User: The target is a head fiber protein from Enterobacterales, possibly just one domain of it.

Target sequence: MSYTDYKIVVGANAEDLSTQMAEAIADGYQPLGQPLLQWGSFNLAQAVVKGTADGGGAGGSYTLPAASVAALGGVKLAAHQAPSTATDAAGLVTDFNALLTKLQGSGAMAGS

Starting minibinder, 65 residues: SPPDYLAELRAAKSDKEAVEVLSRLAADMQAAMEAGDSKLIAELDRQLVAVKGTPRFKRVRHLLN

Computed backbone of the complex, before any changes:
């Protein structure tokens, strides 16, 4: 996490601060923490920063990591596998391998 | 709902009492902003604007640190 710029945006009241914040956001700043009232002036102040959190996330979004053999994570819905209609071992092996391919494509099973 | 701080400021009998009223308004606004209470922030902001326009506020503002 690194911030490349920091400043305090000041408004005479909440409406003025909101106007000043809109300009700061348009310039690429984001708020850091909540606003505060400056005692001596009775103005409102909001710290703002430029820069990125780890992974460049904005707006508080979270991307679920994919599952791996080493860590819990998300998987996709596997593709549909029809019930086997095989009548011999070779046909069953074919259907079994189709199922394995679909599980590997979903991320529930490692490809290698 | 918050107290009527404008009425309390007008009723204050000394500059010390006025500063105490302003201190309570400031504390309430700070708490509302920390809580993210949009409705309360808007109400306190209307009072802040009204209070800042009074002669009493202008007289005592030099006592605010």
């Amino acid at each position: 996490m690194s911030y490349t710029d920091y400043k305090i945006v000041v408004g005479a009241n909440a409406e003025d601060l909101s106007t000043q914040m809109a300009e700061a956001i348009a310039d690429g700043y984001q708020p850091l923490g909540q606003p505060l009232l400056q005692w001596g002036s009775f103005n409102l102040a909001q710290a703002v920063v430029k820069g990125t959190a780890d992974g460049g996330g904005a707006g508080g979004s979270y991307t679920l990591p994919a599952a791996s053999v080493a860590a819990l994570g998300g998987v996709k819905l596997a593709a549909h596998q029809a019930p086997s209609t095989a009548t011999d071992a070779a046909g069953l092996v074919t259907d079994f391998n189709a199922l394995l391919t679909k599980l590997q494509g979903s991320g529930a099973m490692a490809g290698s | 709902s918050p107290p009527d701080y404008l009425a309390e400021l007008r009723a204050a009998k000394s500059d010390k009492e006025a500063v105490e009223v302003l201190s309570r308004l400031a504390a309430d606004m700070q708490a509302a902003m920390e809580a993210g209470d949009s409705k309360l922030i808007a109400e306190l902001d209307r009072q802040l604007v009204a209070v800042k326009g009074t002669p009493r506020f202008k007289r005592v503002r030099h006592l605010l640190n």

What is the site like?

Reply: It includes the target's strands and loops from Q34 to L44, with hydrophobic side chains such as L36, L37, W39 and F42, plus nearby A12, N13 and A14. All structures and binding changes here come from a model's assessment of each variant's interface, so they are computed, not measured.

User: The first step makes M29L, D45E and R61N in the binder. What happens?

Reply: The predicted effect is negative. These replacements sit in helices 2, 3 and 4, respectively. Neither version can be placed reliably on the target, so contacts cannot explain the loss. The start remains the running best.

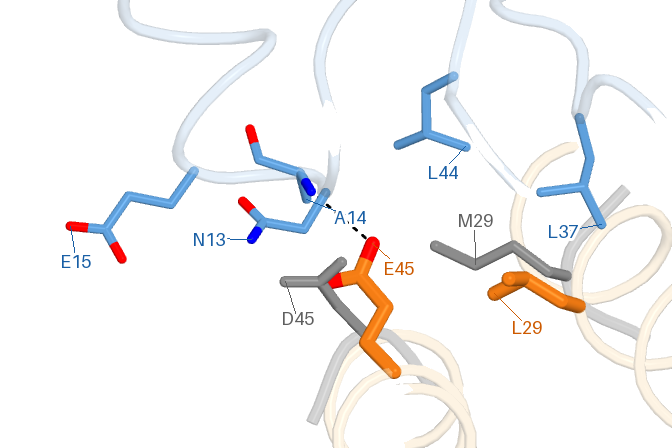
Binder replacements D45E and M29L with target N13, A14, L37 and L44; old side chains are gray, new ones orange and target residues blue. Throughout, dashed lines are the polar contacts of just the one model drawn; only those that persist from model to model count as bonds in the text.

User: What about L48K in helix 3 with F57Y in helix 4?

Reply: The pair is predicted to weaken binding and is dropped. Both make hydrophobic positions more polar, but the binder's placement is still too uncertain to offer a structural reason.

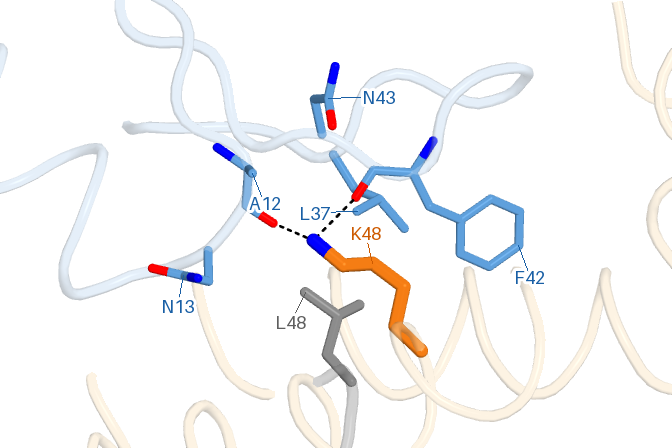
Binder replacement L48K with target N13, L37 and F42.

User: And N65V, at the binder's tail?

Reply: Predicted binding is essentially unchanged. The original asparagine has no dependable placement, and the valine only grazes target W39. The start stays in place.

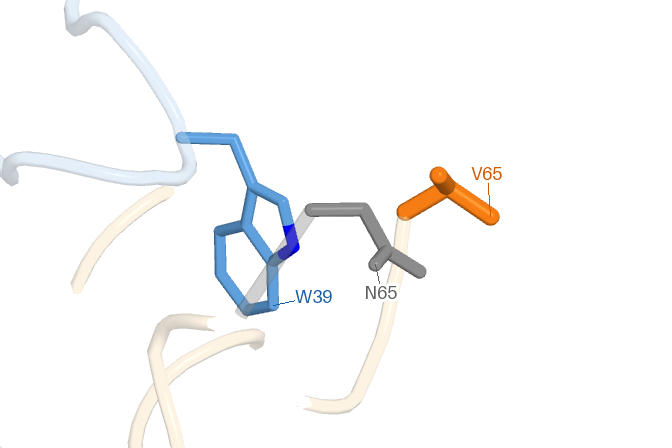
Binder replacement N65V with target W39.

User: What do A26H and R61Q do?

Reply: They bring a large predicted gain and become part of the running best. The previously unsettled binder now has a defined interface. In helix 2, its H26 hydrogen-bonds to the backbone of target L37 and rests against L37, W39 and F42. In helix 4, its Q61 hydrogen-bonds to the backbone of target G40. Histidine's flat, polar ring plausibly suits exposed backbone among aromatic side chains, though this step cannot divide the credit.

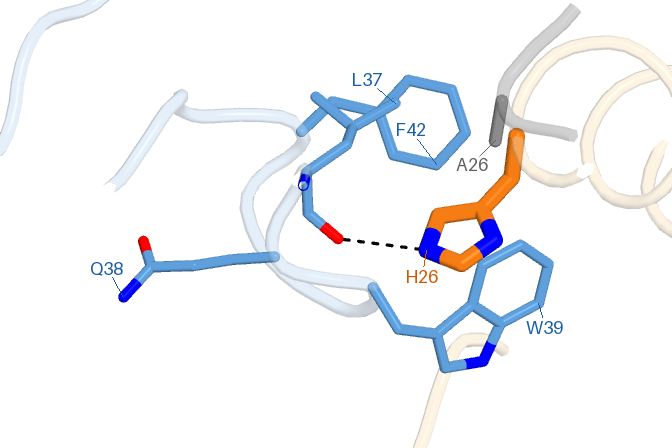
Binder replacement A26H with target L37, W39 and F42.

User: How does Q30N in helix 2 fare?

Reply: It is predicted to strengthen binding greatly and is carried forward. The glutamine lies against target L36 and hydrogen-bonds to the L37 backbone. Asparagine keeps both interactions and also packs against L37, while binder V19 and L22 gain contact with target W39. The shorter amide may let the helix settle closer.

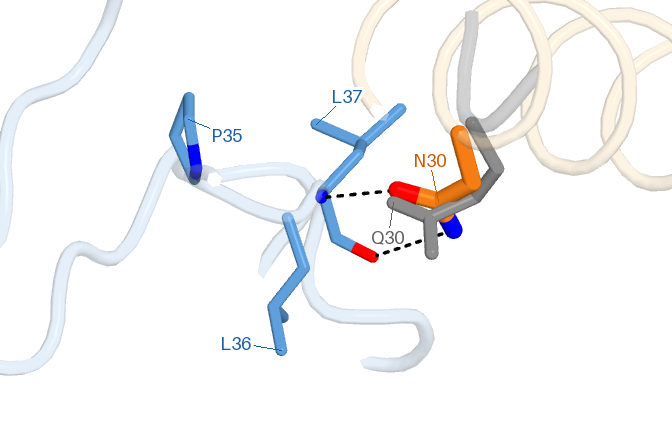
Binder replacement Q30N with target P35, L36 and L37.

User: What follows from L22N, L25F and F57V?

Reply: A large predicted loss, so none is kept. In the running best, helix 2 residues L22 and L25 join F57 around target F42, with L22 also meeting target W39. The variant has no reliable placement. Disrupting this hydrophobic cluster is a likely cause, but the replacements cannot be separated here.

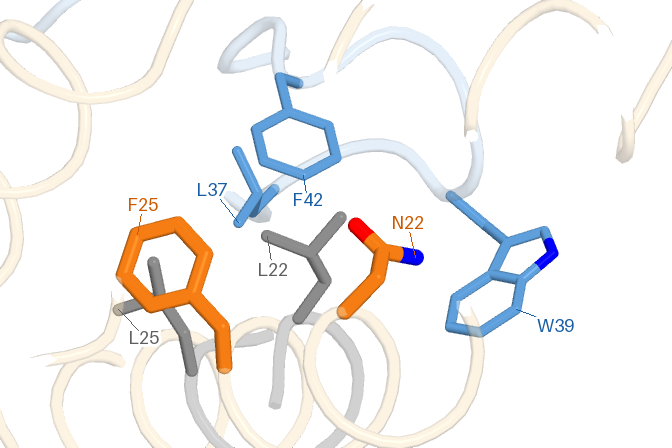
Binder replacements L22N and L25F with target L37, W39 and F42.

User: What follows from M33L, L48I and N65I?

Reply: A predicted gain, and all three enter the running best. In helix 2, M33 reaches target P35, L36, L37 and L44, whereas leucine meets only P35 and L36. Binder I48 keeps the leucine's contacts with target L37 and F42, and position 65 still just brushes target W39. Binder N30 loses its contact with target L36. These contacts do not explain the improvement.

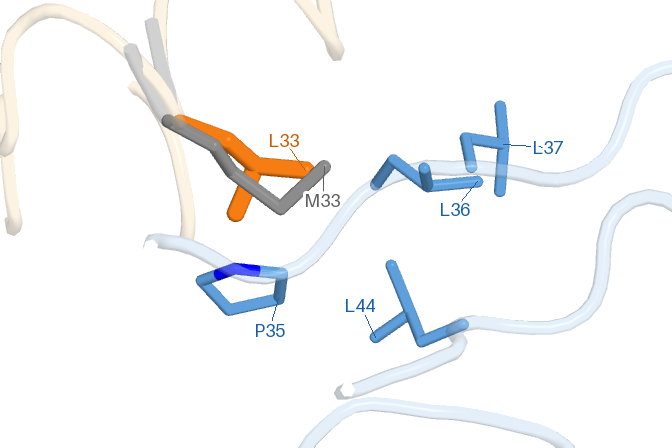
Binder replacement M33L with target P35, L36, L37 and L44.

User: How about N30Q, L33M and F57E?

Reply: This variant is predicted to bind much worse and is set aside. Beforehand, binder N30 bonds to target L37, binder L33 covers target P35 and L36, and binder F57 meets target F42. Afterward, the binding arrangement is uncertain. Restoring Q30 reverses an earlier gain, and glutamate puts charge in a hydrophobic position, so either could contribute.

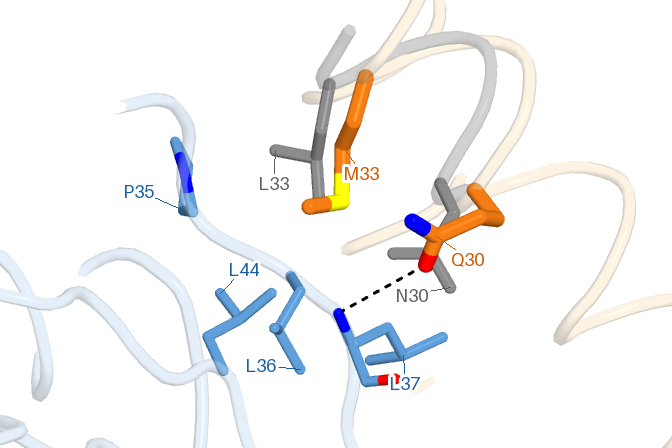
Binder replacements L33M and N30Q with target P35, L36 and L37.

User: What is the effect of H26K with I65N?

Reply: The predicted effect is strongly negative, leaving the running best unchanged. Lysine still lies along target L37 and W39 but lacks histidine's backbone hydrogen bond and F42 contact. Binder N30 also stops packing against target L37. Position 65 skims target W39 either way, and a new backbone hydrogen bond from binder L64 to W39 apparently does not compensate.

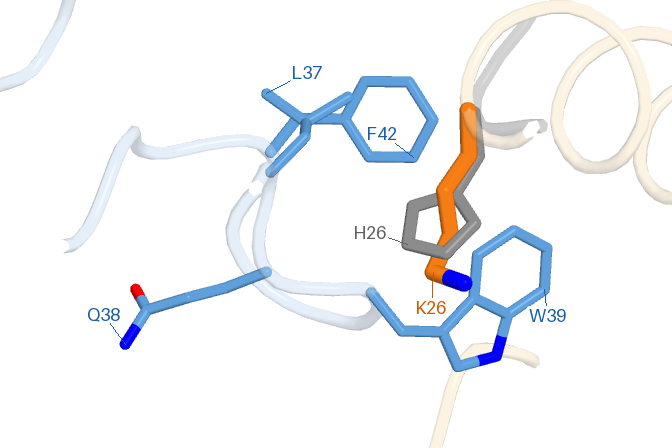
Binder replacement H26K with target L37, W39 and F42.

User: And F57W alone?

Reply: Predicted binding stays about level, so F57 is retained. Tryptophan preserves the contact with target F42 and adds S41. Binder K52 gains a hydrogen bond to that serine's backbone, while binder L22 loses target W39. The position seems to tolerate a larger aromatic ring without benefiting.

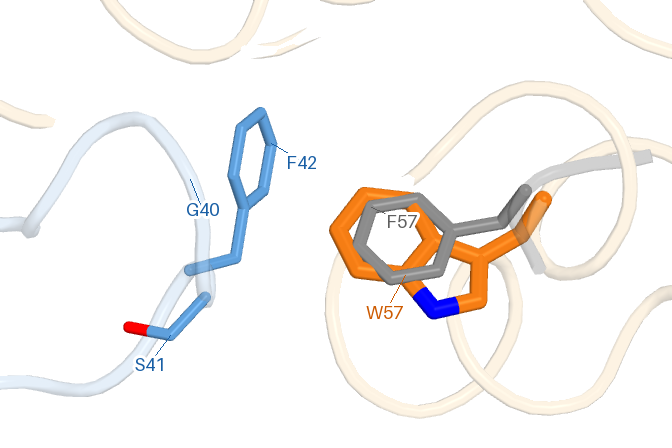
Binder replacement F57W with target G40, S41 and F42.

User: What happens with M29I, F57V and I65V?

Reply: Together they are predicted to weaken binding sharply and are discarded. Isoleucine meets target L37 as methionine does, position 65 stays marginal, and binder N30 regains target L36. Valine at 57, however, gives up target F42 and finds no stable partner. That gap is a plausible cause, though the other replacements may contribute.

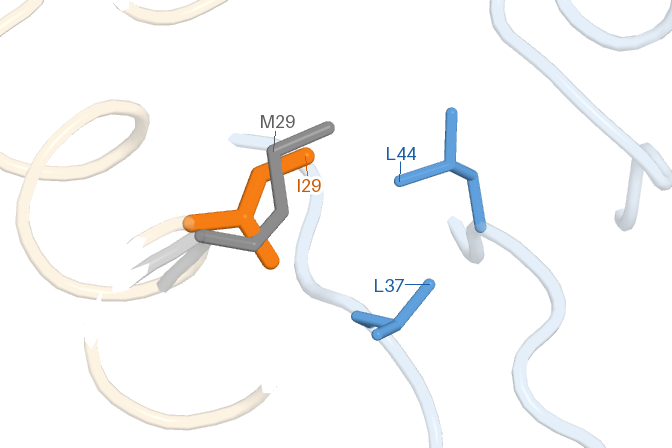
Binder replacement M29I with target L37 and L44.

User: How do L22A, D45E and Q61L fare?

Reply: They give a large predicted loss and are not kept. Alanine hardly reaches target W39 and F42, which L22 covers. Leucine at 61 trades the hydrogen bond to target G40 for contact with S41. Glutamate retains aspartate's packing and backbone hydrogen bond at target A14, but binder V19 and V49 lose target W39 and N13, respectively. The cost may be spread across several positions.

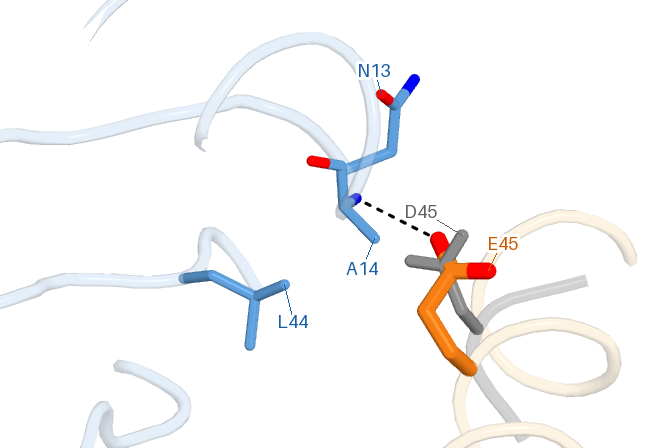
Binder replacement D45E with target N13, A14 and L44.

User: What does F57V do by itself?

Reply: The variant is predicted to bind worse, so phenylalanine stays. Its ring lies against target F42, whereas valine makes no lasting target contact. Since tryptophan is tolerated, the position probably needs enough reach, perhaps an aromatic face, as well as hydrophobicity.

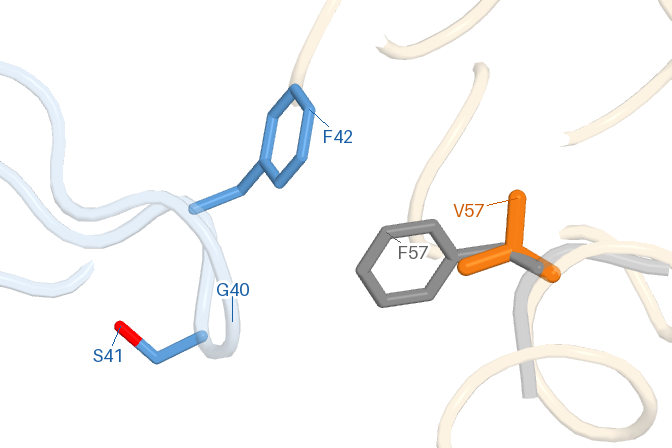
Binder replacement F57V with target G40, S41 and F42.

User: And D45Y?

Reply: It is predicted to weaken binding greatly, and D45 remains. Tyrosine keeps the packing and backbone hydrogen bond at target A14 and adds L44, but binder V49 loses target N13. The bulky ring may displace helix 3, or aspartate's charge may matter. The contacts alone hardly account for so large a loss.

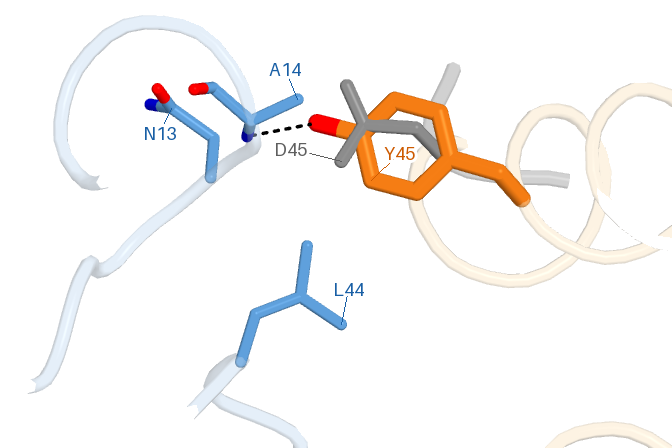
Binder replacement D45Y with target N13, A14 and L44.

User: What about S23P, L25F and D45M?

Reply: The predicted effect is strongly negative, and the step is dropped. Binder positions 23 and 25 still meet target W39 and F42, respectively, but methionine exchanges the interactions at target A14 for contact with L44. Binder V19 and L22 lose target W39, and binder I48 loses target F42. Proline may distort helix 2, although its effect is not isolated.

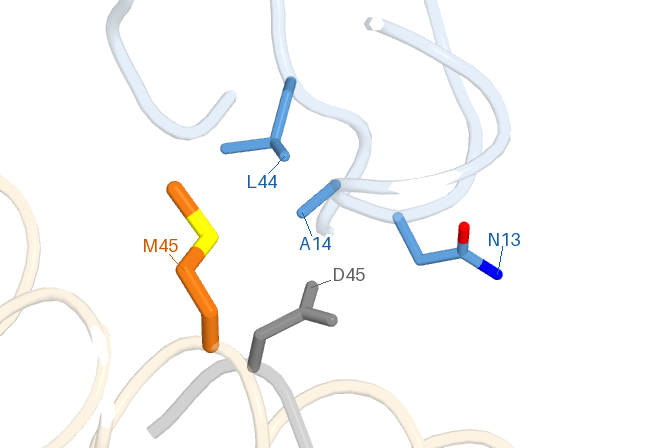
Binder replacement D45M with target N13, A14 and L44.

User: What comes of S23L with L25Y?

Reply: A predicted loss, so neither is adopted. Leucine keeps serine's contact with target W39, and tyrosine keeps leucine's with F42. However, binder H26 and I48 lose target F42 and binder V19 loses target W39, while I48 picks up target N13. The larger side chains may crowd their neighbors away from the target's rings.

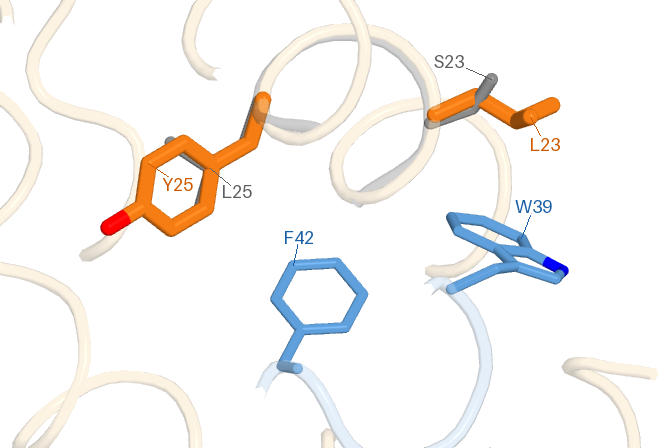
Binder replacements L25Y and S23L with target W39 and F42.

User: What does H26K do by itself?

Reply: It is predicted to weaken binding, so histidine stays. Lysine retains contact with target L37 and W39, but the L37 backbone hydrogen bond and F42 contact disappear again. Binder N30 shifts its packing from target L37 to L36. This suggests that histidine's compact ring combines bonding and packing in a way the flexible, charged lysine does not.

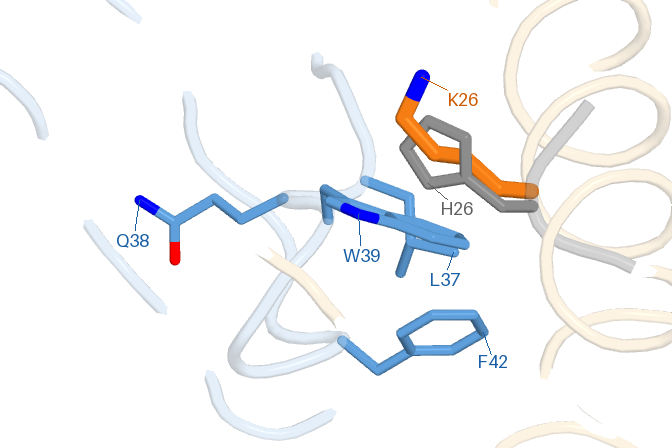
Binder replacement H26K with target L37, Q38, W39 and F42.

User: Which design is best overall?

Reply: The one from step seven, carrying A26H, Q30N, M33L, L48I, R61Q and N65I. It is predicted to bind far better than the start, with a confidently modelled interface.

Its sequence: SPPDYLAELRAAKSDKEAVEVLSRLHADMNAALEAGDSKLIAELDRQIVAVKGTPRFKRVQHLLI

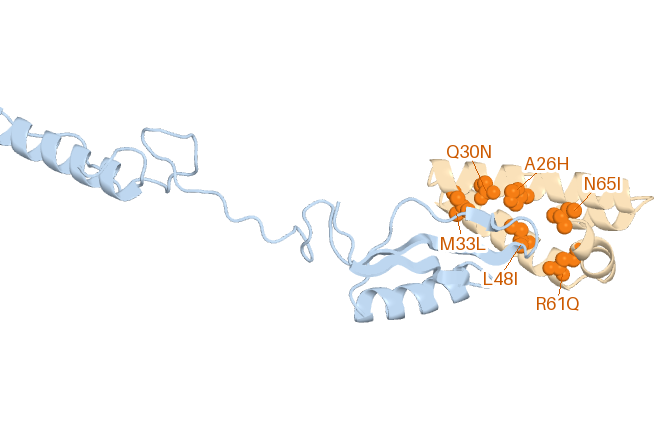
The whole final complex, with the target pale blue, the binder pale orange and side chains that differ from the start as orange spheres.

User: What does this target want from a binder?

Reply: The predictions favor hydrophobic cover over target L37, W39 and F42, edged by hydrogen bonds to the target's backbone. Binder V19, L22, L25, M29, I48, F57 and L64 provide that cover, and L33 extends it to target P35 and L36.

Single replacements give the clearest preferences in the binder: histidine over lysine at 26, asparagine over glutamine at 30, an aromatic ring over valine at 57, and aspartate over tyrosine at 45. H26 and N30 bond to the backbone of target L37, and D45 to that of target A14. Binder Q61 bonds to target G40, and binder K52 to target A12, F42 and N43, though neither is tested alone.

The predictions argue against shrinking the binder's side chains around target F42, or losing these backbone bonds. Less certainly, because those replacements come in groups, they disfavor a small or polar residue at 22, proline or leucine at 23, and a bulky ring at 25.